# Antibody Fv substitutions against a Pseudanabaena DUF1830 domain-containing protein

Target sequence: MSKRCLCQYRNLERSVRVVRAASDKNCYIERSVFPQQYFVFWATRDTTLEVFSSLSAHLLLEDRISCDRLEVGEGDRDVF

Starting Fv: VH: EVQLQQSGAELVKPGASVKLSCTASGFTYTNYYIHWVKQRPEKGLEWIGRIIMGFDYSKYDPKFQDKATITADTSSNTAYLQLSSLTSEDTAVYYCAGQYYGPIFYWGQGTTLTVSS VL: DIQMTQSPASLSASVGETVTITCRASGNIGFDVAWYQQKQGKSPQLLVYNADNLADGVPSRFSGSGSGTQYSLKINSLQPEDFGSYYCQHDSNGRLTFGGGTKLEIK

Computed backbone of the complex, before any changes:
Amino acid sequence: MSKRCLCQYRNLERSVRVVRAASDKNCYIERSVFPQQYFVFWATRDTTLEVFSSLSAHLLLEDRISCDRLEVGEGDRDVF
Amino acid sequence: EVQLQQSGAELVKPGASVKLSCTASGFTYTNYYIHWVKQRPEKGLEWIGRIIMGFDYSKYDPKFQDKATITADTSSNTAYLQLSSLTSEDTAVYYCAGQYYGPIFYWGQGTTLTVSS
Amino acid sequence: DIQMTQSPASLSASVGETVTITCRASGNIGFDVAWYQQKQGKSPQLLVYNADNLADGVPSRFSGSGSGTQYSLKINSLQPEDFGSYYCQHDSNGRLTFGGGTKLEIK
């Protein structure tokens, strides 16, 4: 069983982002994240979060982030 | 629609502990934060820390790491701020602030804590 | 750690005047700035978020501006109900940082 970690993504852009993640075990995660909004979710450390922008009814892939880089308790420490 | 209701004023003696509460309503999304902010008379706003509601994860300003403990009861949408080893420096108004949809914050009415012999 | 330096600490102005309050960040914070009004004995009330977005219900005489490290709150045609304290705020990855505040008093 893959160990899940608590992940935090923040949209640092002035436009909405759509984020997607798929887990081998769970339903597809998809969420609109507004500017400066946080999205907190469970994922395995090797799950990839795909970050999209919107242009004329199309989603454009902007970034692919390994969820181990988003862990609130591990990875880049978010202490201050 | 979003409202934060804080517990009533407290008058306590030095050396004691106190636990303040903040109950949120109108939040429909489980990923929201409750922040605690201190304001002493003639002072500005000081961030104490925050908790991610629905998750057992709190973050504190270093100045408050040994003074404050933030907990939550997700079933009642209530966050708590416990302050220990009270001194006169802890006399202040304490606000909770809910962070929903990023930059938008909803503030409670504040709880006045007075630490006096 | 980002520090927010707010000025002036106090300000006296007459009804109808235009005033500007500034905040300087110790590093680039983009548009991650909010402005609050706090009246005596009340909780802070949001005026501006994302540096230049006016919160719902806030009169259009309020405006925010700035980018990088310099941010301003402008109040055009000051009204009697506008005096009180004003604070800028930054959210640094879950840590809130407040400016020192500006007390706005009516002459």

The target is a DUF1830 domain-containing protein from an unclassified Pseudanabaena. In the starting complex, the heavy chain covers a strand surface that includes target Leu6, Gln8, Tyr38, Val40 and Trp42. The light chain meets target Arg10, Gln36 and Tyr38, along with the loop from Leu12 to Arg14.

Residues are numbered sequentially along each chain, not by an antibody scheme. Every structure and outcome here is computed, and none is measured at the bench. Each candidate is built on the running best and compared with it.

## Light-chain phenylalanine 31 to aspartate and aspartate 32 to asparagine

In CDR-L1, Phe31 lies against target Leu12, Glu13, Arg14, Pro35 and Gln36. Its neighbour Asp32 forms a salt bridge with target Arg10 and touches Gln36.

The pair is predicted to impair binding and is dropped. The candidate cannot be placed reliably on the target. Trading a broad aromatic surface for a charge near target Glu13 is a plausible cause, though the two substitutions cannot be separated.

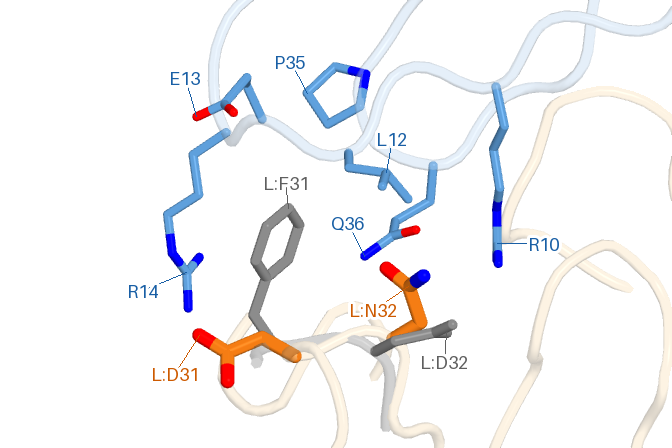
Light-chain phenylalanine 31 to aspartate and aspartate 32 to asparagine, overlaid on the earlier pose near target Arg10, Arg14 and Gln36, with old side chains gray, new ones orange and target residues blue. Here and below, any dashes link polar atoms that lie close in one sampled model; the description keeps to bonds found in a majority of the models.

## Light-chain asparagine 53 to tryptophan

Asn53, in CDR-L2, only grazes target Arg14.

Tryptophan is predicted to be tolerated, with no gain, so asparagine stays. The new ring rests against target Arg14 and Pro35, but light-chain Phe31 loses touch with target Leu12, Glu13 and Gln36. The gains and losses may simply cancel.

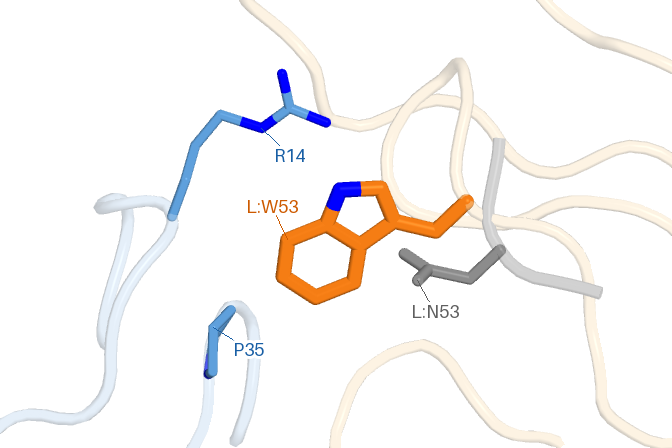
Light-chain asparagine 53 to tryptophan, beside target Arg14 and Pro35.

## Heavy-chain tyrosine 33 to arginine and light-chain aspartate 32 to asparagine

Heavy-chain Tyr33, in CDR-H1, hydrogen-bonds to target Gln8 and leans on Tyr38 and Val40. Light-chain Asp32 pairs with target Arg10.

The modelled interaction gets weaker, and neither substitution is kept. No dependable pose emerges. Arginine may suit this largely nonpolar patch poorly, but the light-chain asparagine could also contribute.

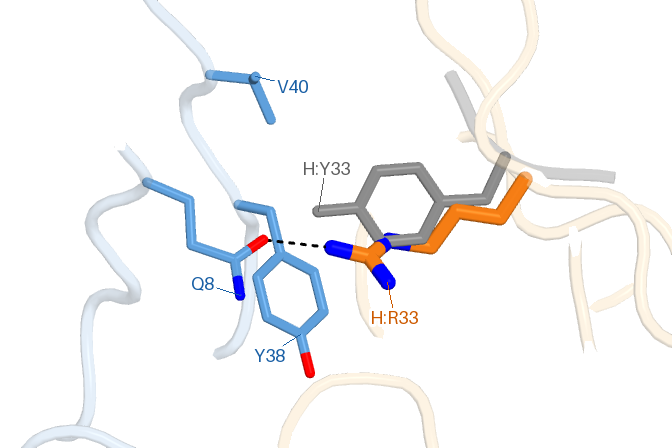
Heavy-chain tyrosine 33 to arginine, near target Gln8, Tyr38 and Val40.

## Light-chain aspartate 91 to arginine and arginine 95 to glycine

In CDR-L3, Asp91 holds target Arg10 through a salt bridge and a backbone hydrogen bond, and also hydrogen-bonds to Tyr38. Arg95 has no lasting contact with the target.

This candidate is expected to reduce affinity and is set aside. Its position on the target is uncertain. Putting a positive charge opposite target Arg10 probably causes repulsion, although losing light-chain Arg95 may matter too.

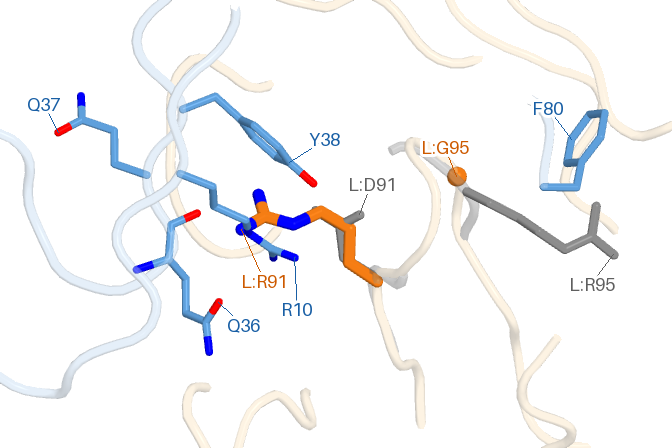
Light-chain aspartate 91 to arginine and arginine 95 to glycine, overlaid on the earlier pose near target Arg10 and Tyr38.

## Light-chain arginine 95 to proline

Here Arg95, which makes no consistent target contact, changes alone.

Proline is predicted to be damaging, so arginine remains. The complex has no trustworthy pose, and direct contacts do not explain the result. Proline and glycine both alter backbone preferences, so this position may help shape CDR-L3.

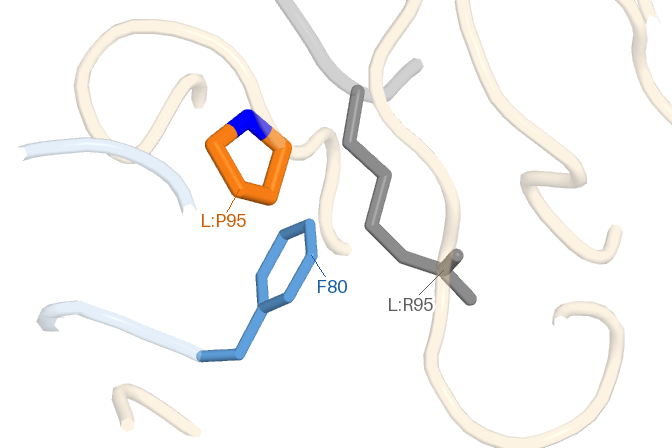
Light-chain arginine 95 to proline, shown with target Phe80.

## Light-chain aspartate 32 to isoleucine

This substitution replaces the carboxylate that pairs with target Arg10 and sits against Gln36.

Predicted affinity is about unchanged, and the starting design remains the running best. Isoleucine touches target Gln36 and the terminal Phe80. Light-chain Asn50 gains a hydrogen bond to target Gln36, and light-chain Asn93 gains one to target Asp78, while heavy-chain Tyr33 loses target Val40. The salt bridge appears replaceable when other contacts compensate.

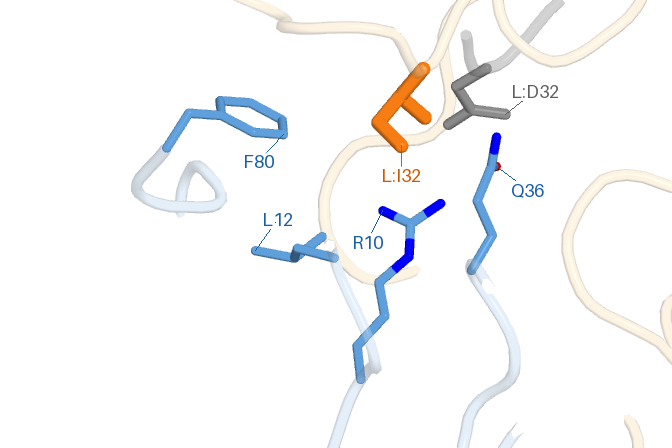
Light-chain aspartate 32 to isoleucine, among target Arg10, Gln36 and Phe80.

## Light-chain glycine 94 to asparagine

Gly94, in CDR-L3, hydrogen-bonds through its backbone to target Tyr38.

Asparagine is expected to enhance affinity, and this candidate becomes the running best. The backbone bond survives, and the residue now also nestles against target Tyr38. That extra surface probably helps in this setting.

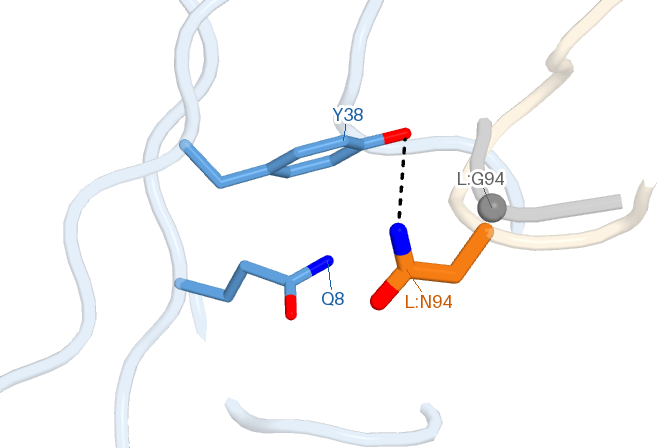
Light-chain glycine 94 to asparagine, beside target Gln8 and Tyr38.

## Heavy-chain tyrosine 33 to tryptophan and light-chain phenylalanine 31 to arginine

Heavy-chain Tyr33 contacts target Gln8, Tyr38 and Val40. Light-chain Phe31 spans target Leu12 to Arg14, Pro35 and Gln36.

The modelled interaction gets much weaker, and the pair is discarded. No convincing placement is found. Tryptophan may be too bulky for its spot, and the new arginine may be repelled by target Arg14; either or both could be responsible.

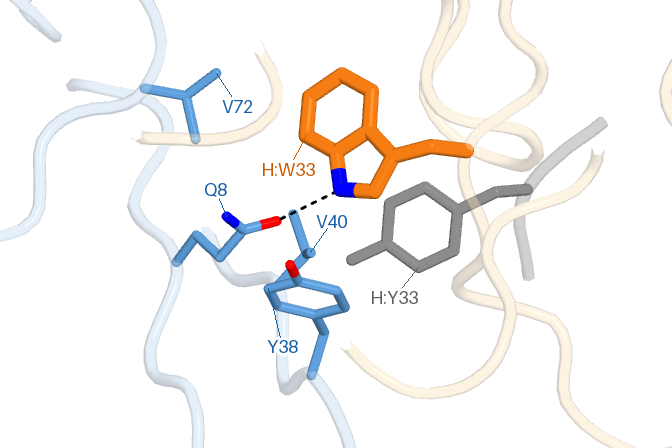
Heavy-chain tyrosine 33 to tryptophan, near target Gln8, Tyr38 and Val40.

## Heavy-chain tyrosine 33 to histidine and glutamine 99 to glutamate

Tyr33 reaches target Gln8, Tyr38 and Val40, while Gln99, in CDR-H3, just brushes target Tyr38.

Together they are predicted to be tolerated without benefit, and they are not carried forward. Histidine keeps only the contact with target Tyr38, and glutamate stays peripheral. New contacts elsewhere, including a hydrogen bond from light-chain Asn94 to target Gln8, may offset the losses.

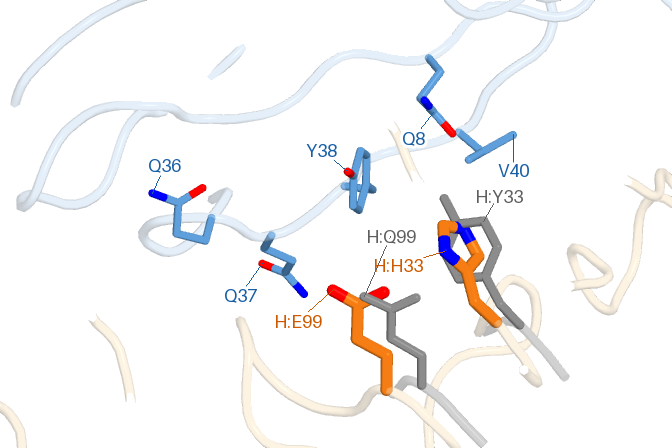
Heavy-chain tyrosine 33 to histidine and glutamine 99 to glutamate, near target Gln8, Tyr38 and Val40.

## Light-chain aspartate 32 to serine

Asp32 still forms its salt bridge with target Arg10 and touches Gln36.

Serine is predicted to improve binding and joins the running best. It hydrogen-bonds to target Arg10 and meets Phe80. Light-chain His90 also reaches target Phe80, and light-chain Asn93 settles against target Asp76 and Arg77. Like isoleucine, serine seems to accommodate the target's acidic tail, but it also keeps a polar link to Arg10, which may explain the difference.

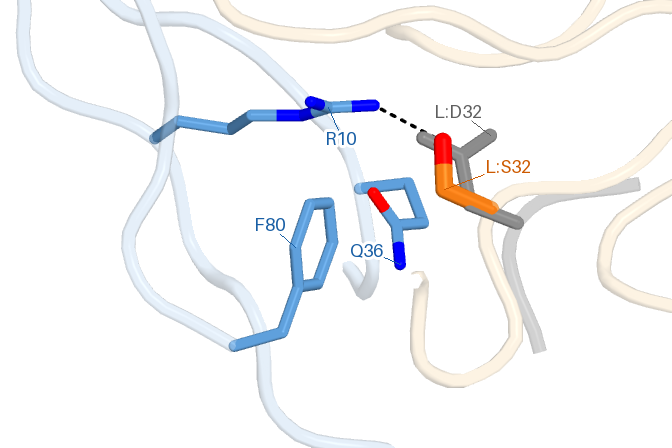
Light-chain aspartate 32 to serine, among target Arg10, Gln36 and Phe80.

## Light-chain aspartate 52 to serine

Asp52, in CDR-L2, forms a salt bridge with target Arg14.

The modelled interaction stays about as strong, and aspartate is retained. Serine makes no persistent target contact, which suggests that this bridge at the edge of the site contributes little.

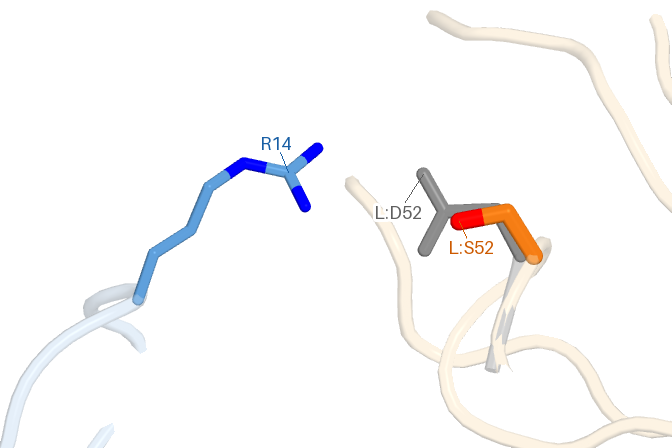
Light-chain aspartate 52 to serine, beside target Arg14.

## Heavy-chain tyrosine 33 to phenylalanine and phenylalanine 55 to threonine

Tyr33 bonds to target Gln8 and rests on Tyr38 and Val40. Phe55, in CDR-H2, covers target Leu6, Val40 and Trp42.

The combination is predicted to be advantageous, and both substitutions are kept. Phe33 retains target Tyr38 and Val40 without the Gln8 bond, and Thr55 touches only target Leu6. Heavy-chain Tyr101 gains a backbone-to-backbone hydrogen bond with target Tyr38, although heavy-chain Asn31 loses its bond to the target Val40 backbone. Less bulk may let the heavy chain reseat on the strand, but neither substitution can be credited alone.

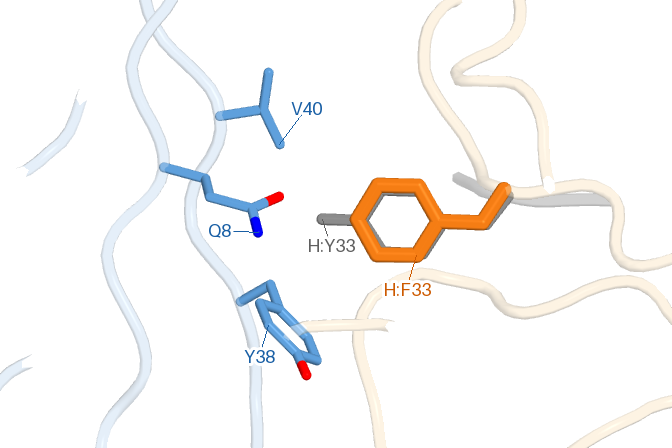
Heavy-chain tyrosine 33 to phenylalanine, near target Gln8, Tyr38 and Val40.

## Light-chain asparagine 94 to glycine

Asn94 now lies against target Tyr38 and hydrogen-bonds to it through both backbone and side chain. This substitution restores the starting residue.

Predicted binding is essentially the same, so asparagine stays. Glycine keeps the backbone bond. Light-chain Asn93 loses its own backbone bond to target Tyr38, while heavy-chain Arg50 gains a hydrogen bond to target Gln8. The earlier benefit of asparagine seems to depend on its surroundings.

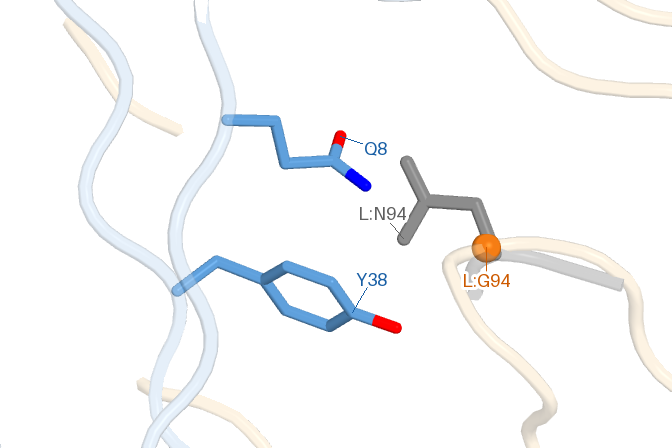
Light-chain asparagine 94 to glycine, beside target Gln8 and Tyr38.

## Heavy-chain tyrosine 57 to asparagine and tyrosine 101 to glycine

Tyr57, in CDR-H2, contacts target Leu6, Trp42 and Val72. Tyr101, in CDR-H3, touches target Tyr38 and Val40 and shares a backbone hydrogen bond with Tyr38.

The modelled interaction gets stronger, making this the running best. Asn57 keeps target Leu6, and Gly101 keeps the backbone bond. Light-chain Asn28 now rests against target Phe80 and bonds to its backbone, and light-chain Ser32 touches it too. Removing the rings may let the Fv shift toward the tail, though each substitution's share is unknown.

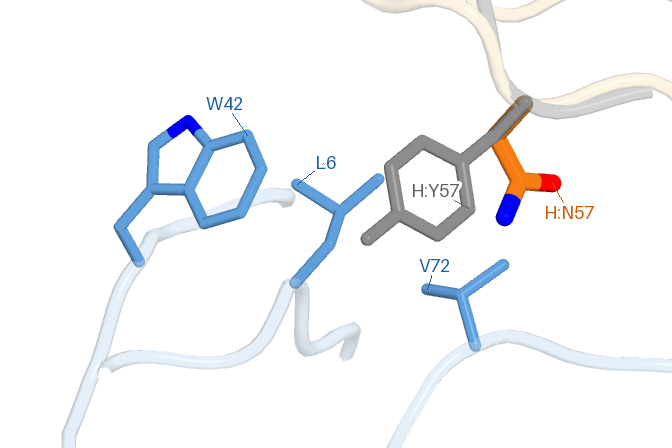
Heavy-chain tyrosine 57 to asparagine, near target Leu6, Trp42 and Val72.

## Light-chain serine 92 to phenylalanine

Ser92, in CDR-L3, hydrogen-bonds to the backbone of target Asp78 and touches Phe80.

Phenylalanine is expected to reduce affinity, so serine is kept. The ring meets target Asp78 without the hydrogen bond. Light-chain Asn28 loses its bond to target Phe80, light-chain Ser32 loses contact with it, and light-chain Asn93 loses its bond to target Asp76. The bulky side chain probably displaces the tail.

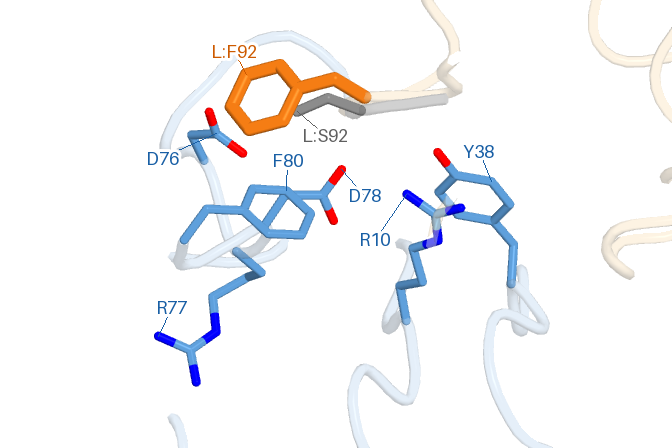
Light-chain serine 92 to phenylalanine, beside target Asp76, Asp78 and Phe80.

## The resulting design

Best design overall: VH: EVQLQQSGAELVKPGASVKLSCTASGFTYTNYFIHWVKQRPEKGLEWIGRIIMGTDNSKYDPKFQDKATITADTSSNTAYLQLSSLTSEDTAVYYCAGQYGGPIFYWGQGTTLTVSS VL: DIQMTQSPASLSASVGETVTITCRASGNIGFSVAWYQQKQGKSPQLLVYNADNLADGVPSRFSGSGSGTQYSLKINSLQPEDFGSYYCQHDSNNRLTFGGGTKLEIK

It carries heavy-chain Phe33, Thr55, Asn57 and Gly101, with light-chain Ser32 and Asn94. Its interface is modelled with confidence, and it is predicted to bind far better than the starting Fv.

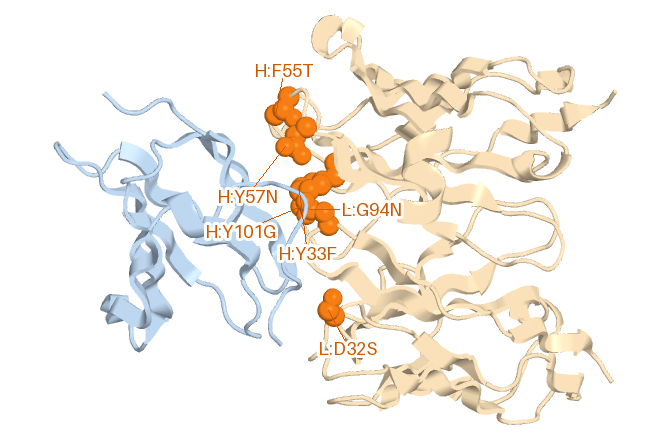
The whole final complex, with the target pale blue, the binder pale orange and side chains that differ from the start as orange spheres.

## What this target wants from a binder

The predictions favor a light chain that engages target Arg10, Tyr38 and the tail from Asp76 to Phe80. Small polar residues suit this region, notably light-chain Ser32 and Ser92, supported by Asn28 and Asn93. Acidic light-chain Asp91 bridges target Arg10, and aromatic light-chain Phe31 covers the neighbouring loop, though both are only ever replaced alongside other substitutions. Light-chain position 94 bonds to target Tyr38 through its backbone and accepts asparagine or glycine.

On the heavy chain, the predictions favor a moderately sized ring at position 33, against target Tyr38 and Val40. They also favor compact residues at 55, 57 and 101, the last bonding to the Tyr38 backbone. This evidence comes from paired substitutions.

The predictions argue against a bulky ring at light-chain 92 and proline at light-chain 95. Less directly, they disfavor charges at light-chain 31, arginine at light-chain 91, and arginine or tryptophan at heavy-chain 33. Adding or removing contacts with target Arg14 from CDR-L2 makes little predicted difference.